# Mutating a nanobody against Darcynin 2

The target is Darcynin 2 from Paenibacillus, and the sequence used here may be one domain of it. The site spans helices, strands and loops, with a mix of nonpolar and charged side chains.

Target sequence: MTFCFVVLLEVDASWLALSREERRANAAGMYAAVARSAGKVQVRYFDADAFSGACTDFVVCLTDDLCAYHSLWEELKDSKPFAGGYLRIKDVVCGIENAFQAYETEVLGMERDAQSV

Starting nanobody (VHH): QVQLVESGGGMVQPGGSLRLSCAASGFTFSDNIMSWVRRAPGKGPEWVSVIFWDDSYKSYADSVEGRFTISRDNAKNTLYLQMNSLKPEDTALYYCARFEEERVFLPQYWGQGTQVTVSS

Backbone model:
């Protein structure tokens, strides 16, 4: 069972004004946490600034390990970029991949053909 | 074109050693965080180790700490994993991964993997 979390972010202009070296110094803990979550939480990052009024950026996390997701995001929220006010979470949307197909098969007893797998 | 090519895998007996290499091209290697990830038969991916741009930070999974050493040679665009005191549970396909900075977070890119088999 795969969960997908779409985490909407606001990246403050003060973060983008930092030098690359300054961003690295502030984000070291965040980068280490993301790297350690590789294999348990797949993290993808999207710049939405040109396309969305809802957020500047968003992160997509795919996982079948909710404890790993929770640990990752607790570490992220404690990191300097989040705790220091450069980044904030605007909203989180969560879904389960293929959950309706699983419901039809496992609860309703519906059969699927080979092309449905 | 961005490429990550792992090598140095093979078959060893328990207690043996191997050194994995990951040759990188098509990007500025010294600007990237590098990692090793493995996939054992019948298991999902497991993070092994990470190294920052200039060796300022290294970290290891508990299962390999004290036995494995990550290193990099930025002049040769190559990532290494020295694996000592190998155990049968270290049997896996080993991938190098790179993390490139993108505003805030790190998009991930993967190599093809090199097989490590530890059995008597």
């Amino acid at each position: 069972m795969t969960f997908c979390f779409v985490v909407l972010l606001e990246v403050d202009a003060s973060w983008l004004a930092l030098s690359r070296e300054e961003r690295r110094a502030n984000a070291a803990g965040m980068y280490a946490a993301v790297a350690r979550s590789a294999g348990k939480v797949q993290v993808r990052y999207f710049d939405a600034d040109a396309f969305s009024g809802a957020c500047t950026d968003f992160v997509v996390c795919l996982t079948d390990d909710l404890c790993a997701y929770h640990s990752l995001w607790e570490e992220l929220k404690d990191s300097k970029p989040f705790a220091g006010g450069y980044l904030r979470i605007k909203d989180v949307v969560c879904g389960i991949e293929n959950a309706f197909q699983a419901y039809e098969t496992e609860v309703l007893g519906m059969e699927r053909d080979a092309q449905s797998v | 074109q961005v490429q990550l090519v792992e090598s140095g895998g093979g078959m060893v007996q328990p207690g043996g050693s191997l050194r994995l290499s990951c040759a990188a091209s098509g990007f500025t290697f010294s600007d990237n965080i590098m990692s090793w990830v493995r996939r054992a038969p019948g298991k999902g991916p497991e993070w092994v180790s990470v190294i920052f741009w200039d060796d300022s930070y290294k970290s290891y999974a508990d299962s390999v700490e004290g036995r494995f050493t990550i290193s990099r040679d930025n002049a040769k665009n190559t990532l290494y994993l020295q694996m000592n005191s190998l155990k049968p549970e270290d049997t896996a396909l080993y991938y190098c991964a790179r993390f490139e900075e993108e505003r805030v977070f790190l998009p991930q890119y993967w190599g093809q993997g090199t097989q490590v088999t530890v059995s008597s």

Every structure and binding effect below is computed, not measured. Residues are numbered sequentially along each chain, not by an antibody scheme. The starting nanobody is the first running best.

## P107S

The binder with P107S is predicted to outbind the running best by a wide margin. Pro107, in CDR3, has no steady contact with the target, whereas serine hydrogen-bonds to the backbone of target Tyr45. Proline cannot donate a hydrogen bond, which probably makes it a poor partner for this strand. Binder Val37 and Phe99 also gain contact with target Ala38, and binder Val104 with target Trp15. P107S is carried forward.

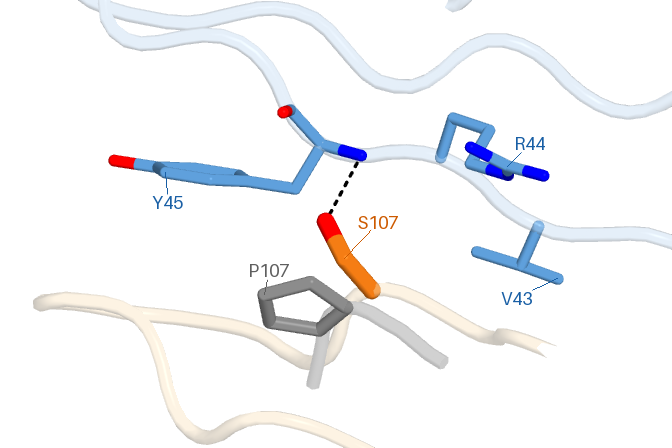
P107S beside target Val43, Arg44 and Tyr45, with the old side chain gray, the new one orange and target residues blue. Dashes in these pictures mark polar contacts in a single prediction; the text follows the consensus of the predictions, so the two can differ.

## V50F+F52L

Computed against the running best, V50F+F52L comes out negative for binding. In CDR2, Phe50 keeps valine's contact with target Ala35 and adds Ala32 and Arg36, but Leu52 loses the packing that Phe52 has on target Ala28, Tyr31 and Ala32. The lost ring may outweigh the added bulk, though the pair does not separate the two effects. Neither is kept.

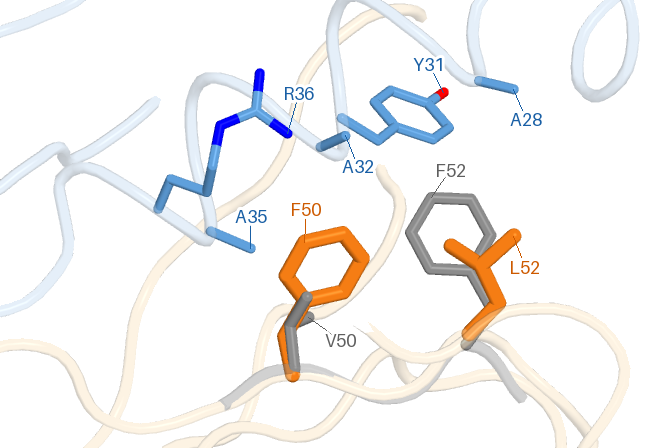
V50F+F52L with target Ala28, Tyr31, Ala32, Ala35 and Arg36.

## F52V

Here F52V is examined, and predicted binding is greatly diminished. Valine holds none of the ring's contacts with target Ala28, Tyr31 and Ala32. Alanines barely project from a helix, so the binder probably needs a large side chain to reach them. Phe52 stays.

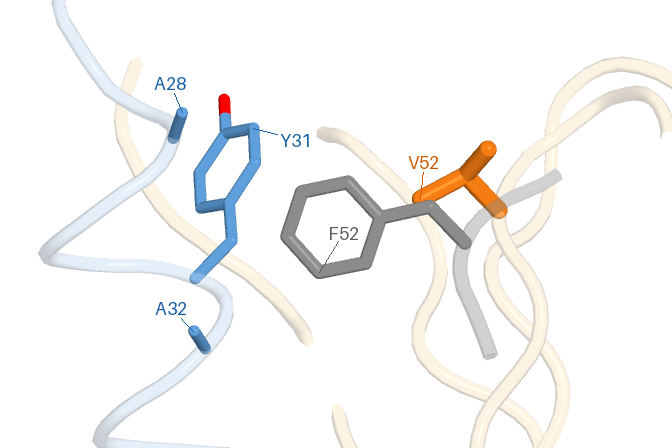
F52V with target Ala28, Tyr31 and Ala32.

## I33V

In the modelled complex, the I33V variant binds about as favorably as the running best. Shortening this CDR1 residue removes its packing on target Tyr31, a contact that seems to matter little. The mutation is not adopted.

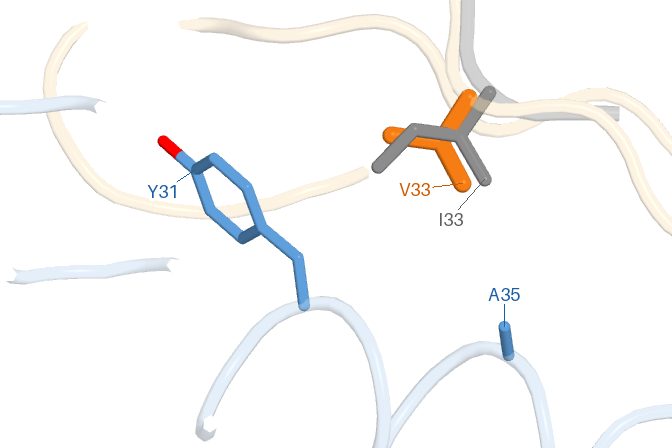
I33V near target Tyr31 and Ala35.

## F99H+E102G

F99H+E102G is predicted to favor complex formation. In CDR3, His99 keeps only target Ala35 from phenylalanine's contacts with Val34, Ala35 and Ala38. Gly102 just grazes target Tyr31 and Tyr45, where glutamate rests against Tyr45.

Both positions lose contact, yet binder Gln108 gains hydrogen bonds to the backbone of target Val34 and Val43. Smaller residues may let the loop settle differently, but neither mutation can be credited alone. Both are carried forward.

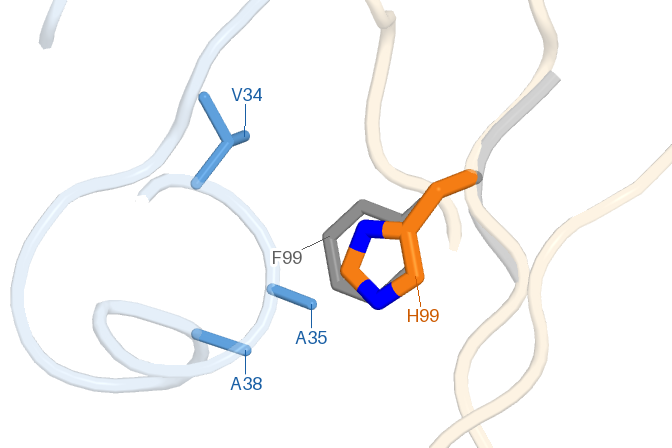
F99H with target Val34, Ala35 and Ala38.

## R103Y+F105H

The binder with R103Y+F105H is predicted to fall far short of the running best. In CDR3, Arg103 makes a salt bridge to target Asp47 and a backbone hydrogen bond to Trp15, which tyrosine trades for packing on target Leu16 and Arg23. Binder Phe105 sits among target Met30, Val34, Val43, Tyr45, Val59 and Leu76, and histidine loses Val34, Val43 and Leu76. A polar ring probably suits that greasy pocket poorly, though either mutation could be responsible. The pair is dropped.

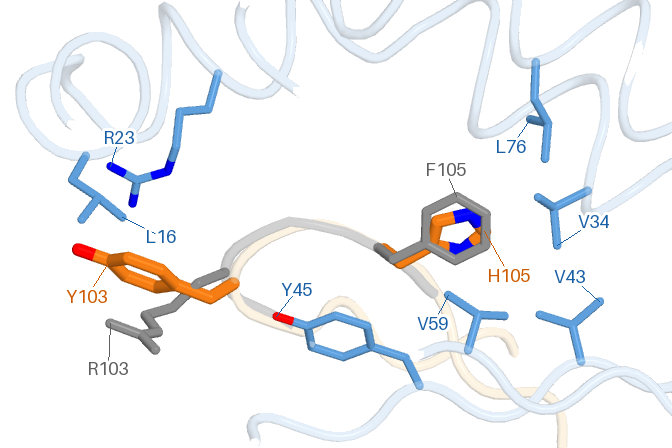
R103Y+F105H with target Leu16, Arg23, Val34, Val43, Tyr45, Val59 and Leu76.

## L106W

Against the running best, the computed outcome for L106W is strongly negative. Leu106 in CDR3 lies against target Tyr31 and Val34. Tryptophan keeps only Tyr31, and binder Glu101 stops packing on that tyrosine, suggesting that the indole is too large for the space. Leu106 stays.

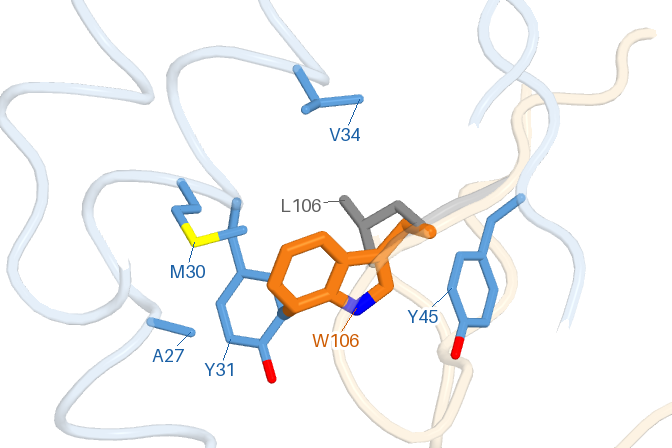
L106W among target Ala27, Met30, Tyr31, Val34 and Tyr45.

## Q108W

With Q108W, predicted binding is sharply diminished. This CDR3 position keeps its main-chain hydrogen bond with target Val43, but loses glutamine's packing on target Val34 and Val43 and its side-chain bonds to their backbone. Tryptophan instead touches target Ala38 and Gln42 and bonds to the Val41 backbone. Its bulk may keep it from tucking between helix and strand. It is not kept.

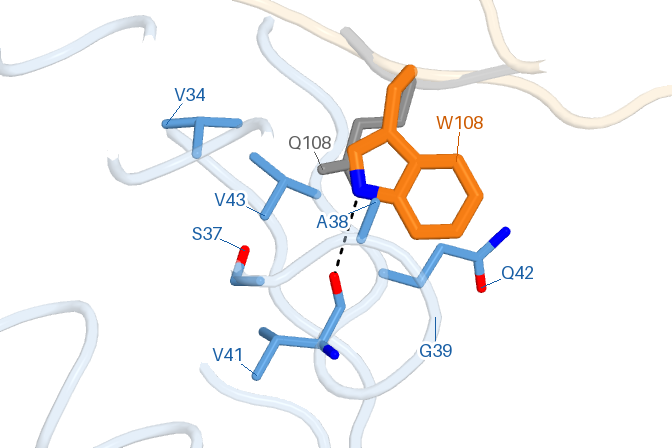
Q108W with target Val34, Ala38, Val41, Gln42 and Val43.

## Y57W

Modelled with the target, the Y57W variant binds about as well as the running best. Either aromatic side chain at this CDR2 position rests on target Ala32, so the larger ring appears to add nothing. Tyr57 stays.

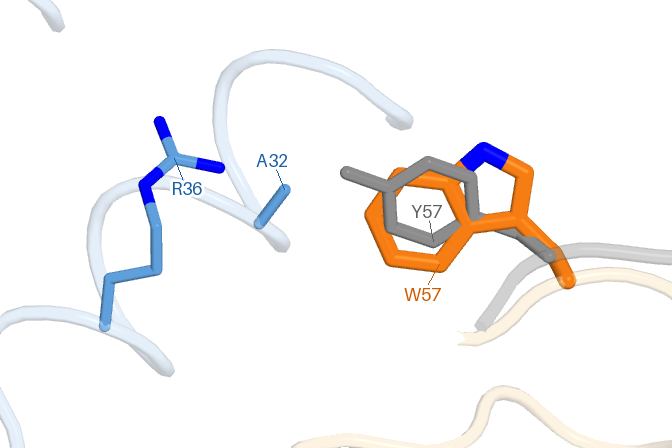
Y57W near target Ala32 and Arg36.

## E101L

E101L is expected to leave complex formation essentially unaffected. Glu101 in CDR3 packs against target Arg24 and Tyr31, with a salt bridge to the first and a hydrogen bond to the second. Leucine retains only the Tyr31 packing. The polar bonds may do little more than repay the cost of stripping water from the glutamate. The running best is unchanged.

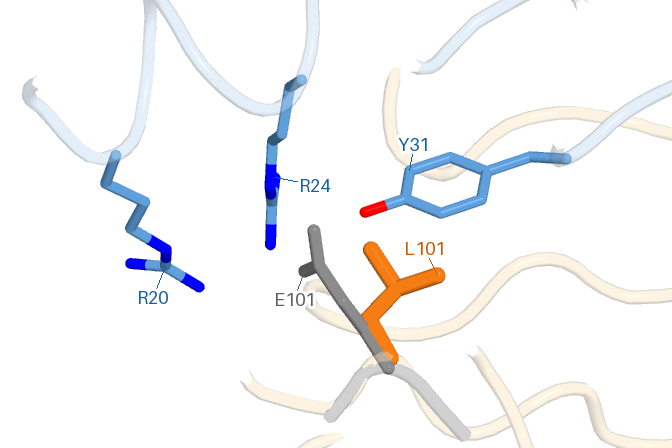
E101L with target Arg20, Arg24 and Tyr31.

## D31Y+G102D

The binder with D31Y+G102D is predicted to underperform the running best. Asp31 in CDR1 forms salt bridges with target Arg20 and Arg24, which tyrosine only brushes. Asp102 in CDR3 packs against target Tyr45, which glycine hardly reaches, while binder Phe52 loses its packing on target Tyr31. Lost charge pairing or reduced loop freedom could explain the result. Neither mutation is kept.

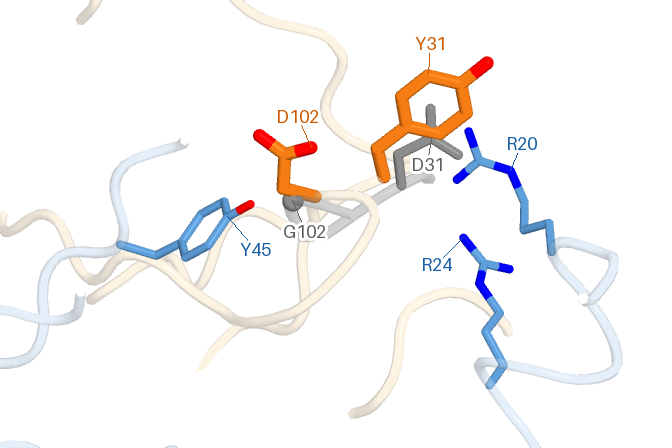
D31Y+G102D with target Arg20, Arg24 and Tyr45.

## S107D

Computed against the running best, S107D is strongly negative for binding. Binder Ser107 leans on target Arg44 and hydrogen-bonds to the Tyr45 backbone, and aspartate does neither. Despite the nearby arginine, this spot seems to need a small hydrogen-bonding group more than a negative charge. Ser107 stays.

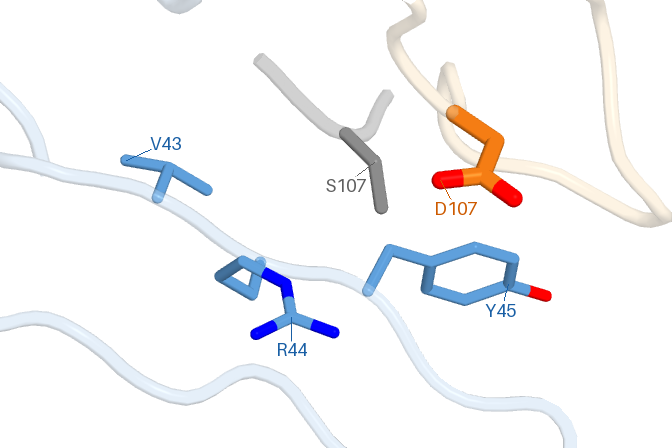
S107D beside target Val43, Arg44 and Tyr45.

## F52K

Here the mutation is F52K, and predicted binding drops steeply. Lysine only skims target Ala28 and gives up Tyr31 and Ala32, while binder Tyr57 also loses target Ala32. Length alone is apparently insufficient, since a flexible, charged chain offers no flat nonpolar face. Phe52 is retained.

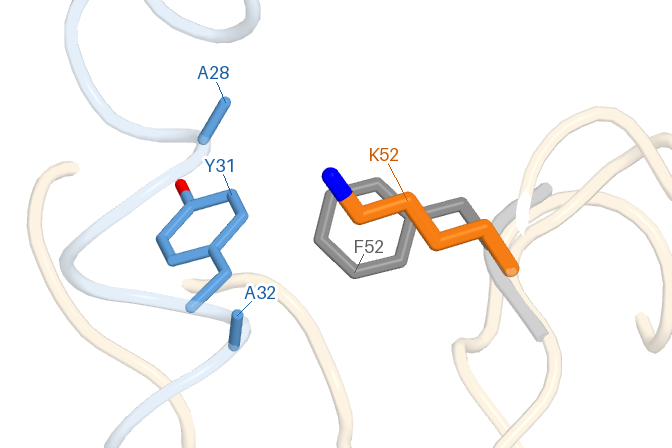
F52K with target Ala28, Tyr31 and Ala32.

## S107P

In the modelled complex, the S107P variant binds far less favorably than the running best. Restoring the starting proline removes the contact with target Arg44 and the bond to the Tyr45 backbone. Serine's advantage therefore holds with F99H+E102G present, and it stays.

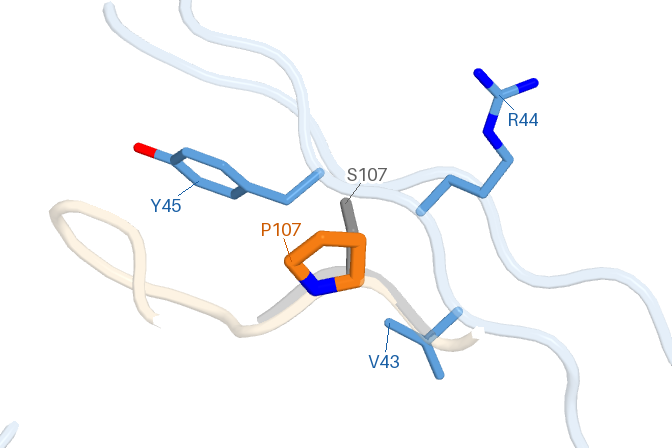
S107P beside target Val43, Arg44 and Tyr45.

## R103T

R103T is predicted to leave complex formation about the same. Threonine loses the salt bridge to target Asp47 but keeps the backbone hydrogen bond to Trp15. That bond may matter more than the charge: the earlier tyrosine loses both, although F105H clouds that comparison. Binder Arg103 stays.

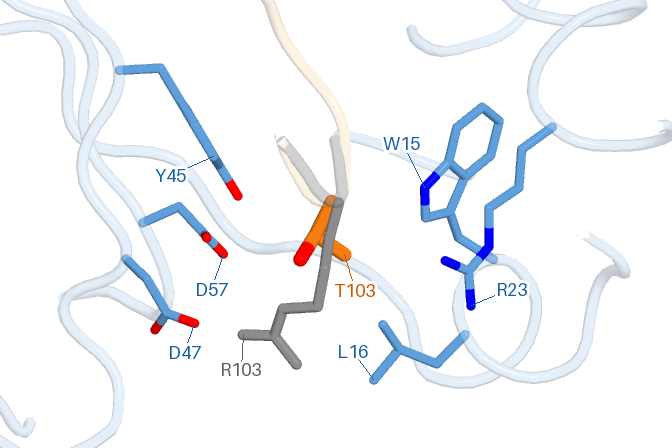
R103T with target Trp15, Leu16, Arg23, Tyr45, Asp47 and Asp57.

## D31Q+L106D

The binder with D31Q+L106D is predicted to trail the running best by a wide margin. Binder Gln31 replaces the salt bridges to target Arg20 and Arg24 with a hydrogen bond to Arg24. Binder Asp106 still touches target Tyr31 but, like tryptophan there, loses Val34. Putting a charge against this nonpolar patch is probably costly, though its share of the loss is not isolated. Both are dropped.

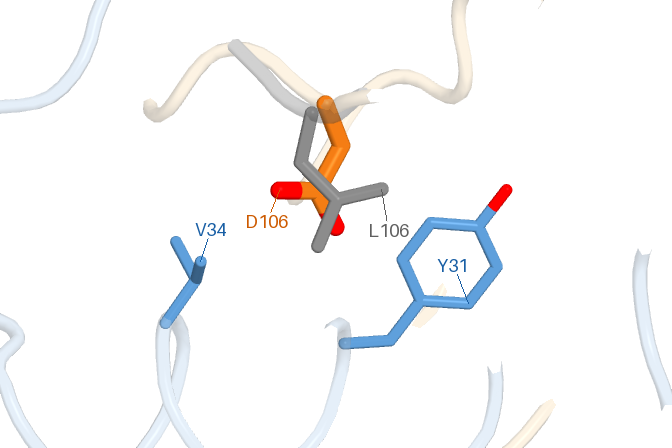
L106D with target Tyr31 and Val34.

## F105V

For F105V, the computed outcome against the running best is negative. Valine still touches target Met30, Tyr45 and Val59, but not Val34, Val43 or Leu76, the same residues histidine misses. As valine is nonpolar, this suggests that filling the pocket matters too. Binder Phe105 stays.

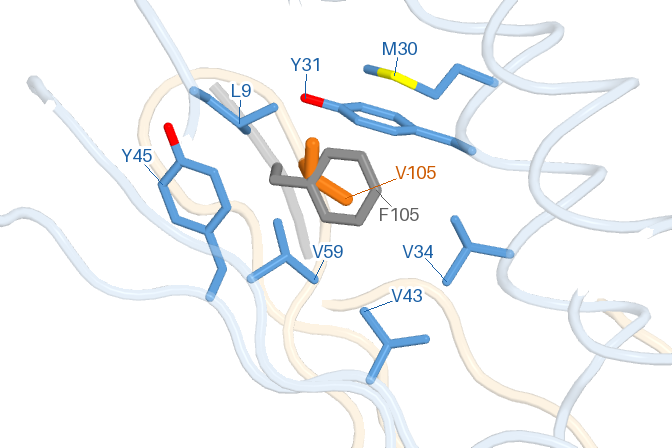
F105V among target Met30, Val34, Val43, Tyr45 and Val59.

## F52V in the F99H+E102G background

Here F52V is examined on the current running best, and predicted binding is again greatly diminished. The contacts with target Ala28, Tyr31 and Ala32 vanish as before, so the altered CDR3 does not appear to compensate for the missing ring. It is not kept.

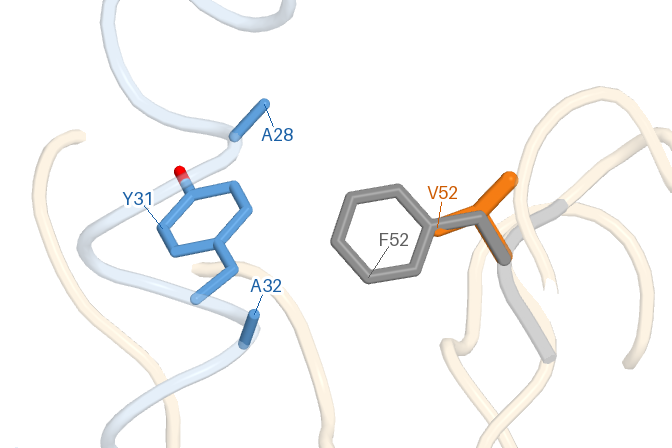
F52V beside target Ala28, Tyr31 and Ala32.

## Q108E

Modelled with the target, the Q108E variant binds more favorably than the running best. Glutamate keeps the main-chain bond with target Val43, adds a backbone hydrogen bond to Arg44 and rests on Ala38. Like tryptophan, it gives up glutamine's side-chain bonds to target Val34 and Val43, so those seem dispensable. A slim, acidic residue may suit the surroundings of target Arg44, but no salt bridge appears and the contacts only partly explain the gain. Q108E is carried forward.

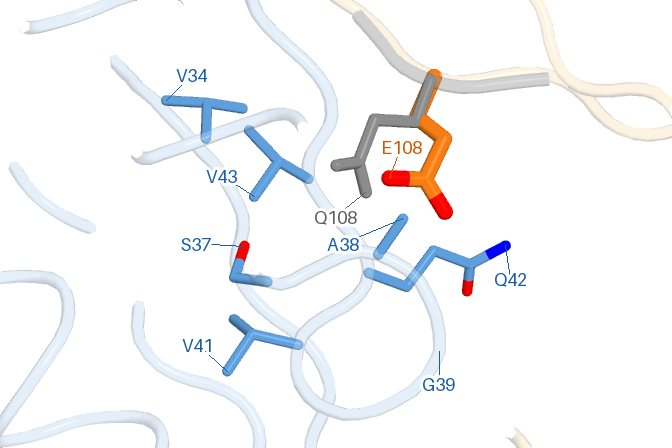
Q108E with target Val34, Ala38, Val41, Gln42 and Val43.

## What this target wants from a binder

The overall best design is F99H+E102G+P107S+Q108E. It is predicted to bind far better than the start, with a confidently modelled interface.

Final sequence: QVQLVESGGGMVQPGGSLRLSCAASGFTFSDNIMSWVRRAPGKGPEWVSVIFWDDSYKSYADSVEGRFTISRDNAKNTLYLQMNSLKPEDTALYYCARHEEGRVFLSEYWGQGTQVTVSS

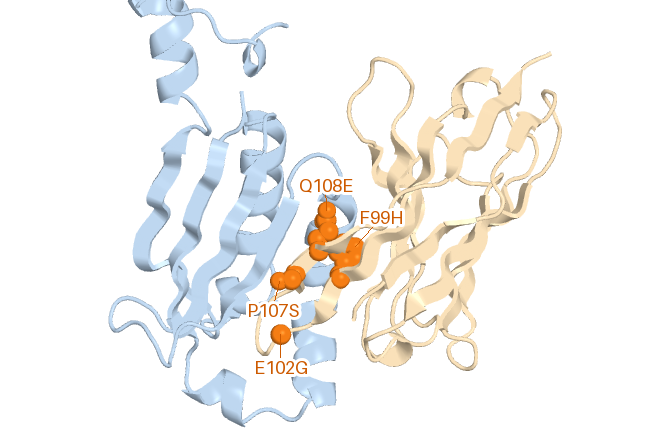
The final complex, with the target pale blue, the binder pale orange and the side chains that differ from the start as orange spheres.

The predictions favor a CDR3 that hydrogen-bonds along the target strand from Val43 to Tyr45, with serine at binder position 107 and glutamate at 108. They also favor well-fitted nonpolar side chains: binder Phe105 in the pocket, Leu106 against target Tyr31 and Val34, and binder Phe52 on the helix face. Binder His99 and Gly102 are supported as a pair.

Binder positions 33, 57, 101 and 103 each tolerate the single mutation tried, even where a salt bridge is lost. Keeping binder Asp31 opposite the target arginines looks prudent, although it is never changed alone. In the binder, the predictions argue against proline or aspartate at 107, tryptophan at 106 or 108, and giving up the phenyl ring at 52 or 105.